The surface this nanobody covers is a mostly helical patch on a sterol carrier protein from an uncultured archaeon. Leucines, a methionine and aromatic rings give it a hydrophobic character, with lysines and other polar residues alongside.

Target sequence: MKEVLDNLVEKVNKRIADDEKYKKKLNDVVKTVLVQFDQDKFYNFKLDKGQISPVSKGEVEADIRIQVPFETFNKIMNKETDALTAYFEKKLQIKASLMDKLLLQDLLK

Starting nanobody: QVQLVESGGGLVQAGGSLRLSCAASGFTIELYIIYWYRQAPGKEREWVAAILVRDDETEYADSVKGRFTISRDNAKNTVYLQMNSLKPEDTAVYYCYVYLGRDYWGQGTQVTVSA

Folding the sequences together gives this model.
Amino acid sequence: MKEVLDNLVEKVNKRIADDEKYKKKLNDVVKTVLVQFDQDKFYNFKLDKGQISPVSKGEVEADIRIQVPFETFNKIMNKETDALTAYFEKKLQIKASLMDKLLLQDLLK
Amino acid sequence: QVQLVESGGGLVQAGGSLRLSCAASGFTIELYIIYWYRQAPGKEREWVAAILVRDDETEYADSVKGRFTISRDNAKNTVYLQMNSLKPEDTAVYYCYVYLGRDYWGQGTQVTVSA
């Protein structure tokens, strides 16, 4: 579980670092993300000024709260489905503003 | 074949209104987020508005908030941008955009606002 998130965070950080314009667009963005896999596996990380922190284990207060079965998360990572499809099928639950949903889609391209 | 086609651009005096259309084909807009962007000459393309179509959730750039309204007609597979109280600063080519595993852009429609 954590390893898959670690790999995703590394990929997104590299993409941000390789695009100076995009990194500058994120300079005033500070968001805490909580990911709940299944019912009882909590992980968190922070986007802060164009950099995503290492993934930590545990439940925290967050701006963006994501709940998803780990199997569904893997399907999304493997391009077997997409996040919007999973969201409308109610397998992926997101508590976030629309702006933060747009941010997530953009980061996960 | 996924395609987005913008229309409704033109020349308008400051304070006027225009309604842009983005007709989509090859996918159903109801399942996606549809965006409007614009690009003025010599400037970077900037986000204007977005709609999460099924939930009817909308957001706007601060520069257009209160003046522009994004909407949709699911039966026509079309998204609209109603632009009111237009300013010369709104002069740009307007693009609709969707992400379906890759980026899809329309060809754009020119909006020119004269003083």

Residues are numbered sequentially along each chain, not by an antibody scheme. The structures and all effects on binding are a prediction model's presumably sensible guesses, and none has been measured. Each variant is made from, and compared with, the best design so far, called the incumbent.

## Variant 1: L31P/D55E

The pair L31P/D55E is predicted to be advantageous and is carried forward. In CDR1, L31 only grazes target L84 and F88, whereas proline rests against F88. In CDR2, D55 hydrogen-bonds to target Y87, while E55 finds no steady partner. Nearby, binder E57 gains a hydrogen bond to the backbone of target L98. This comparison alone cannot divide the credit.

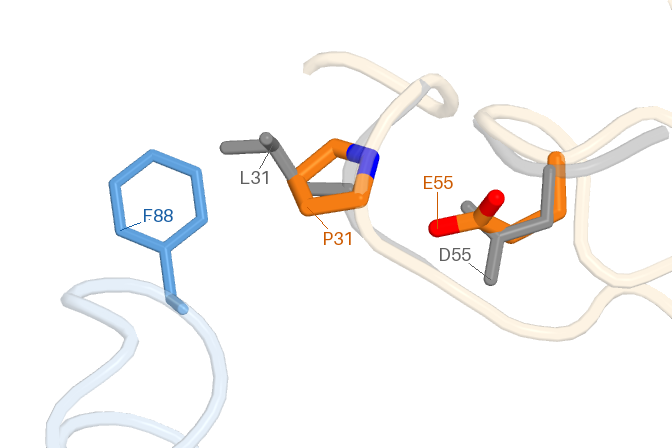
L31P/D55E near target F88, with old side chains gray, new ones orange and target residues blue. Only one of the repeated predictions is pictured each time, with dashes for its possible hydrogen bonds; the description keeps to bonds found in a majority of the models.

## Variant 2: I33L/E59R

I33L/E59R is predicted to be severely damaging. In the incumbent, I33 of CDR1 lies against target L102, and E59 of CDR2 against target L98 and M99. The variant cannot be placed reliably, so its contacts are unknown. Altered branching at 33 or reversed charge at 59 could be responsible.

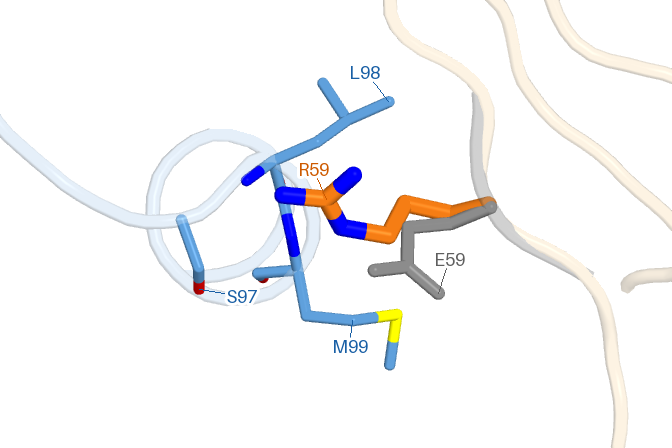
E59R overlaid on the incumbent's pose, beside target S97, L98 and M99.

## Variant 3: P31L

The reversion P31L is predicted to be tolerated, with essentially no change, and the incumbent keeps proline. Leucine again only brushes target L84 and F88, while binder L52 picks up contact with F88. Since this variant is the starting design with D55E alone, the earlier gain probably comes from the glutamate.

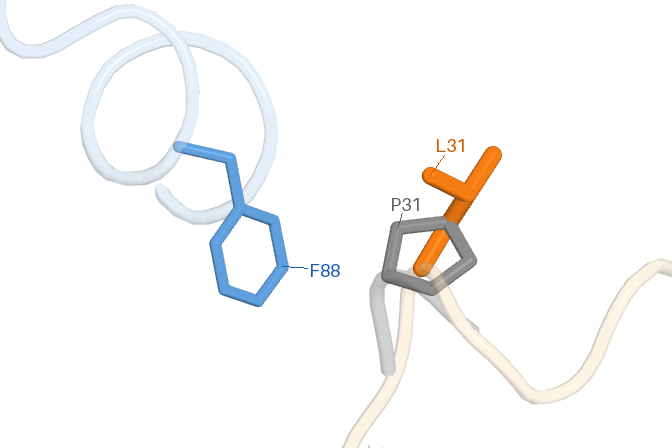
P31L beside target F88, with the old binder overlaid on the new pose.

## Variant 4: I33M

On its own, I33M is predicted to be highly damaging. Isoleucine contacts target L102, and the longer methionine also reaches L98 and K101. Those are the partners of binder E57, which loses its backbone hydrogen bond to target L98. Methionine may be intruding on that arrangement: wider contact need not mean better fit.

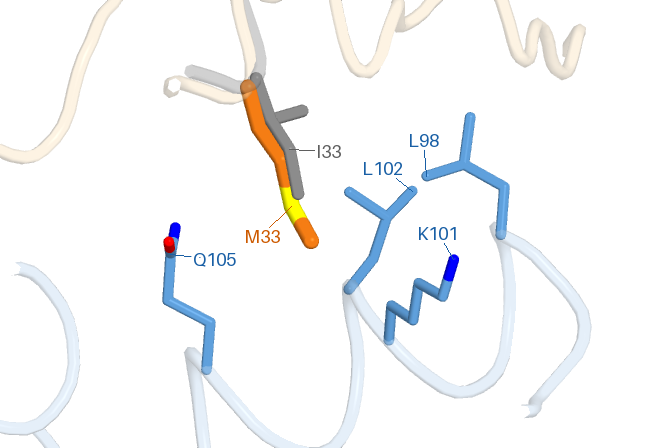
I33M among target L98, K101, L102 and Q105.

## Variant 5: Y97W/L100V

The CDR3 substitutions Y97W/L100V are predicted to be strongly damaging. Binder Y97 hydrogen-bonds to target K109, and binder L100 skims target L84. No dependable binding geometry emerges for the variant. Tryptophan lacks the hydroxyl that can accept a bond from lysine, a plausible cause, although valine may contribute.

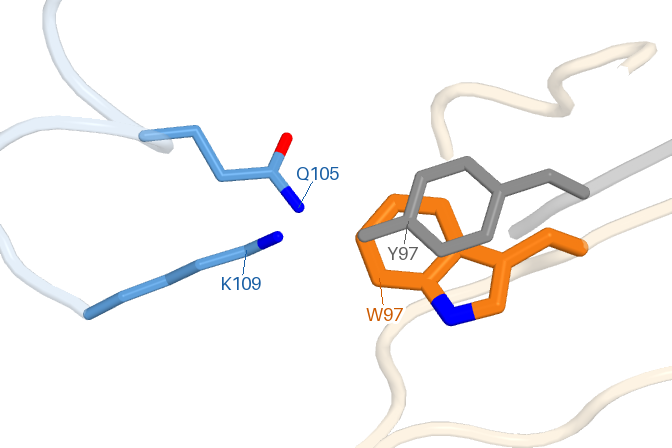
Y97W with target Q105 and K109.

## Variant 6: A50Y

A50Y, in CDR2, is predicted to be severely damaging. The alanine methyl sits against target L102, and with tyrosine there the docking becomes uncertain. A small residue already touching the target probably leaves no room for a ring.

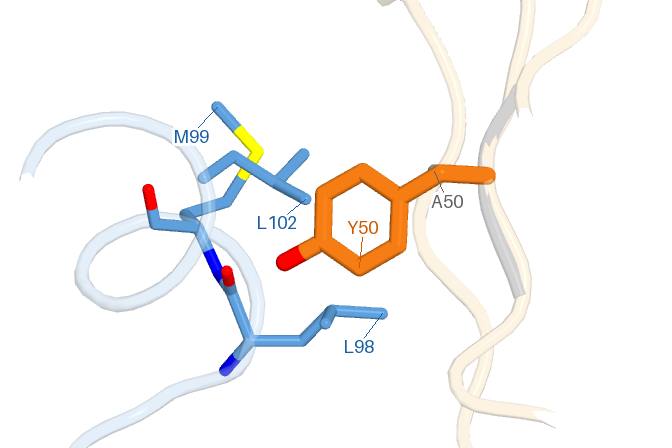
A50Y overlaid on the incumbent's pose, near target L98, M99 and L102.

## Variant 7: R54F/E57W

Together, R54F/E57W are predicted to be highly damaging. Binder R54 has only glancing contact with target Y87, F88 and K90. Binder E57, however, lies along target L98, bonds to its backbone and forms a salt bridge with target K101. The variant has no trustworthy placement, and losing that carboxylate is the likelier, though unproven, explanation.

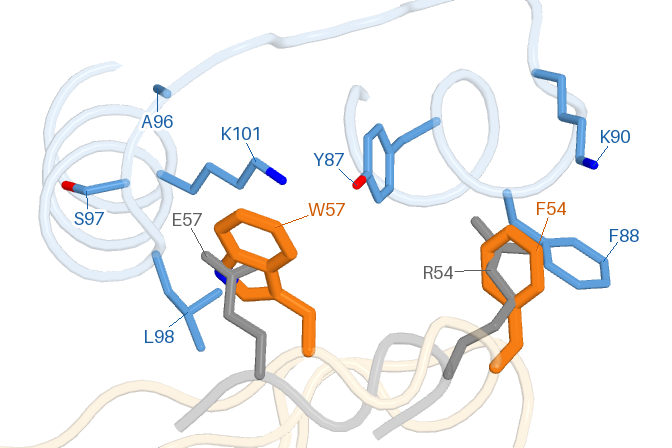
R54F/E57W with target Y87, F88, K90, L98 and K101.

## Variant 8: Y32R

Y32R is predicted to be advantageous and joins the incumbent. This CDR1 position trades tyrosine's contact with target L84 for a salt bridge to D82, in a target loop. Elsewhere, binder I33 gains contact with target L84, binder L52 meets target F88, and binder E55 hydrogen-bonds to target Y87. Arginine seems to add a charge pair while its neighbor covers the leucine.

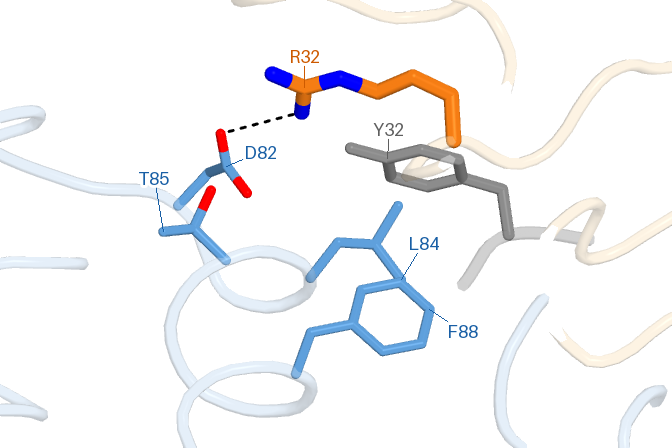
Y32R with target D82, L84, T85 and F88.

## Variant 9: A50W

A50W is predicted to be strongly damaging. A bulky indole replaces the methyl that touches target L102, and the complex is no longer modelled with confidence. Taken with A50Y, this suggests a tight space at binder position 50.

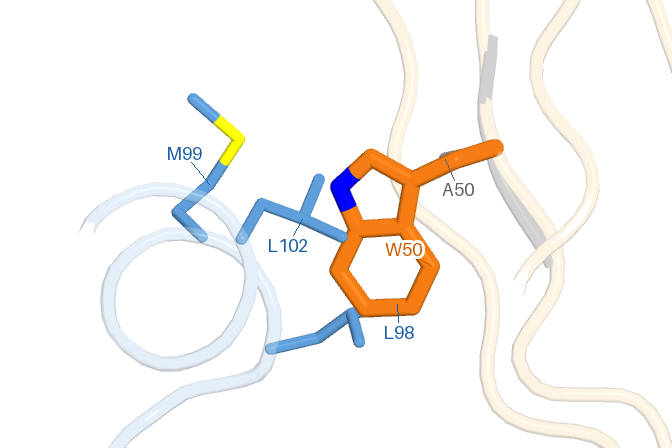
A50W overlaid on the incumbent's pose, near target L98, M99 and L102.

## Variant 10: R32Y/E55D

The double reversion R32Y/E55D is predicted to be damaging. Tyrosine returns to target L84, giving up the salt bridge to D82. Binder E55 bonds to target Y87 and leans on Y87 and F88, whereas the shorter aspartate merely grazes target K101. Binder I33 and L52 also lose target L84 and F88, respectively. Both charge and reach appear to matter.

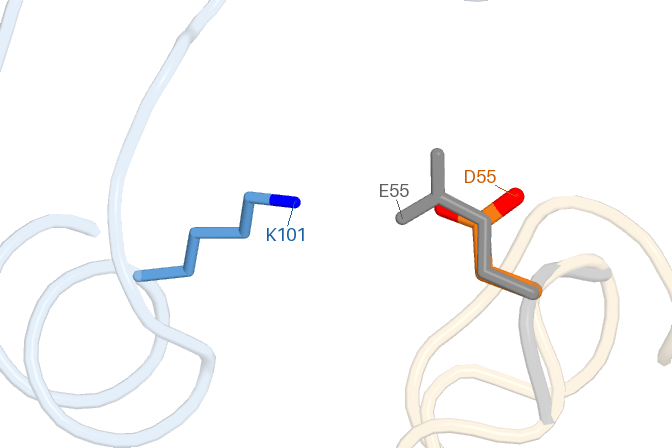
E55D near target K101, with the old binder overlaid on the new pose.

## Variant 11: R32I/D103E

R32I/D103E is predicted to be severely damaging. Isoleucine touches target L84 but cannot pair with D82 as arginine does. In CDR3, E103 preserves aspartate's salt bridge to target K109. The lost charge pair is the visible suspect, but variant 10 loses it at less cost, so the contacts do not explain the size of the drop.

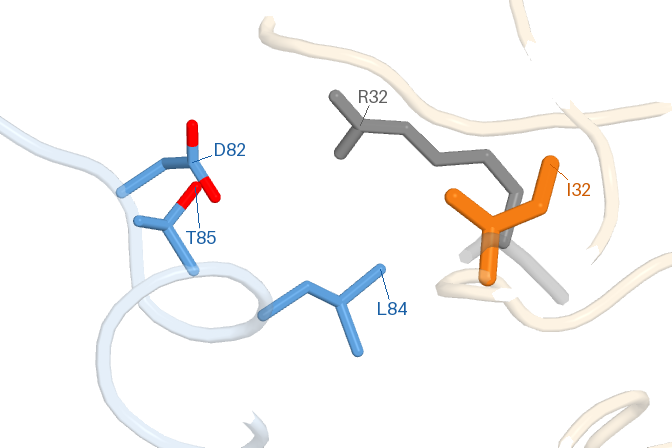
R32I with target D82, L84 and T85.

## Variant 12: I33S/E59F

The combination I33S/E59F is predicted to be highly damaging. Binder I33 spans target L84 and L102, and binder E59 lies along target L98 and M99. Where the variant sits is uncertain. Serine may be too small and polar to cover the leucines, or phenylalanine too bulky for its site.

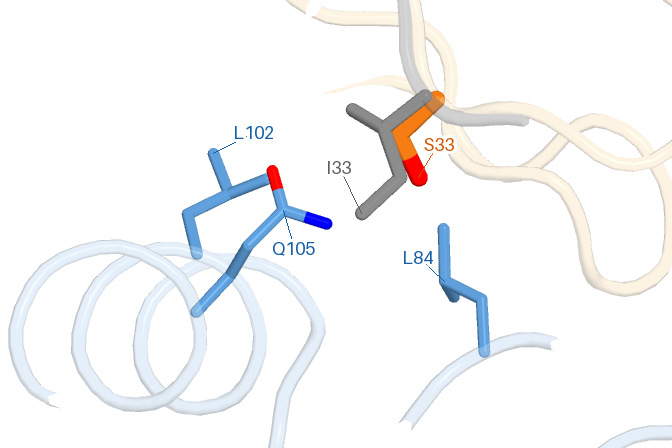
I33S overlaid on the incumbent's pose, beside target L84, L102 and Q105.

## Variant 13: L52Y/R54N

In CDR2, L52Y/R54N is predicted to be strongly damaging. Both original side chains rest against target F88, and the variant yields no reliable complex. Tyrosine might crowd the site, while the short, polar asparagine offers the ring less hydrocarbon than arginine does.

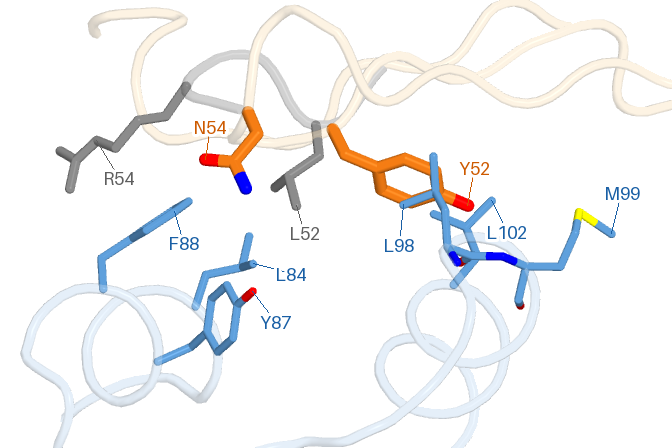
L52Y/R54N overlaid on the incumbent's pose, with target L84, Y87, F88, L98, M99 and L102.

## Variant 14: R54L/Y99F

R54L/Y99F is predicted to be advantageous, and both substitutions are kept. Where arginine contacts target F88, leucine contacts Y87 as well, plausibly a better match for these aromatic rings. In CDR3, F99 stays against target K109 without tyrosine's hydroxyl. Binder E30 now meets target F88 as binder L52 and E55 leave it, and binder R32 adds a hydrogen bond to target T85. Neither substitution is tested alone.

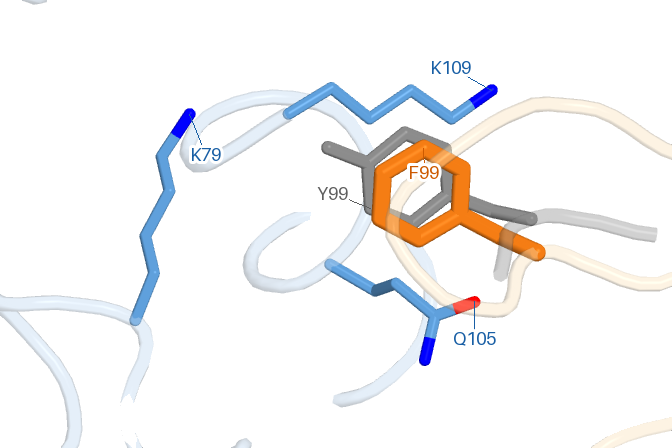
Y99F with target K79, Q105 and K109.

## Variant 15: R32K/I33M

The adjacent substitutions R32K/I33M are predicted to be severely damaging. Lysine keeps the charge but loses arginine's bonds to target D82 and T85, only brushing F88. Methionine retains target L84 and L102 and again reaches K101, and binder E57 again loses its backbone hydrogen bond. Binder E30 also leaves target F88, and binder E55 loses its bond to target Y87. Given variant 4, methionine could explain much of the damage.

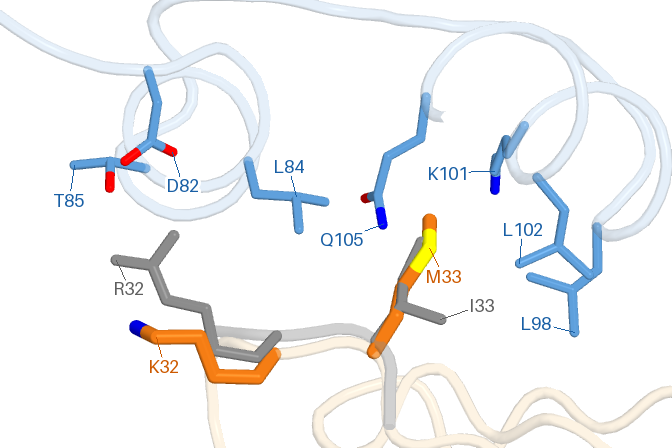
R32K/I33M with target D82, L84, T85, L98, K101, L102 and Q105.

## Variant 16: E30L/I33V

E30L/I33V is predicted to be damaging. Both CDR1 positions keep their partners: target F88 for position 30, and target L84 and L102 for position 33. Binder A50, however, loses target L102, while binder L52 gains target L98. A subtle shift in seating is possible, but the contacts offer no clear cause.

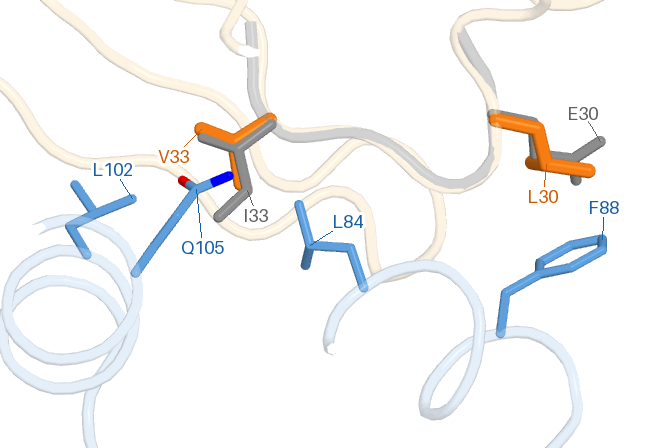
E30L/I33V with target L84, F88, L102 and Q105.

## Variant 17: F99D

The substitution F99D is predicted to be damaging. Phenylalanine lies against target K109, whereas aspartate hardly reaches target Q105 or K109 and forms no salt bridge. Lysine has a long hydrocarbon stem as well as a charge, and this position seems better suited to covering it with a ring.

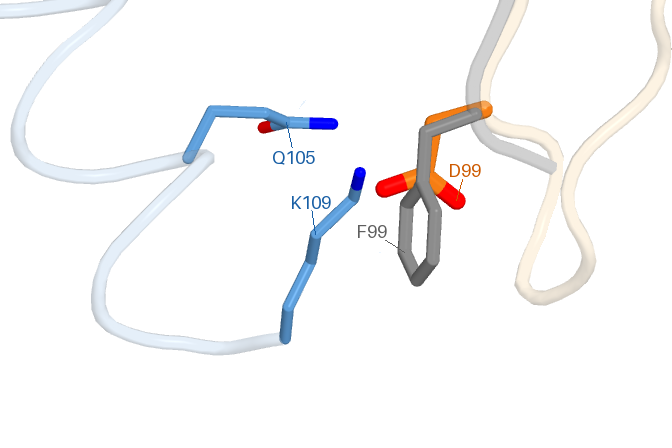
F99D with target Q105 and K109.

## What the target asks of a binder

The best design is variant 14, which carries L31P/Y32R/R54L/D55E/Y99F and is predicted to be a large improvement on the start.

Final sequence: QVQLVESGGGLVQAGGSLRLSCAASGFTIEPRIIYWYRQAPGKEREWVAAILVLEDETEYADSVKGRFTISRDNAKNTVYLQMNSLKPEDTAVYYCYVFLGRDYWGQGTQVTVSA

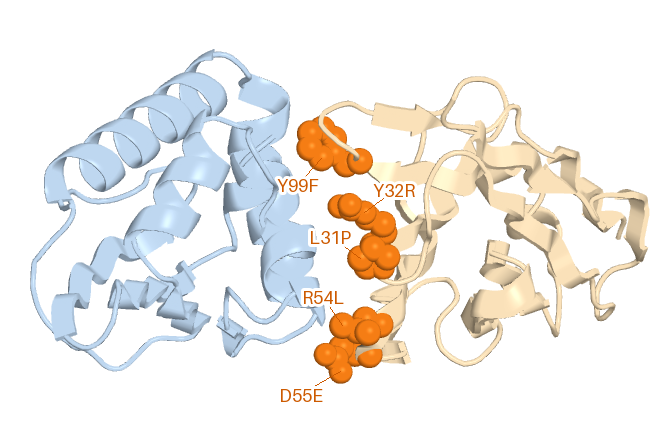
The final complex, with the target pale blue, the binder pale orange and side chains that differ from the start as orange spheres.

The predictions favor closely fitted nonpolar side chains over the hydrophobic patch: binder I33 against target L84 and L102, a small A50 against target L102, and framework W47 against target M99. Binder L54 suits target Y87 and F88, while binder position 31 accepts proline or leucine.

Around that patch, they favor polar groups with suitable charge and reach. Binder R32 engages target D82 and T85, binder E55 bonds to target Y87, and binder Y35 to target Q105. The binder's acidic E44, E57 and D103 pair with target K21, K101 and K109, respectively. Target K109 also takes a hydrogen bond with binder Y97 and contact from the ring of binder F99.

The clearest things to avoid in the binder are large aromatics at 50, methionine at 33 and aspartate at 99. Other replacements of I33, and those of L52, E57, E59 and Y97, fare poorly but appear only in pairs, so the predictions favor keeping these residues with less certainty about each.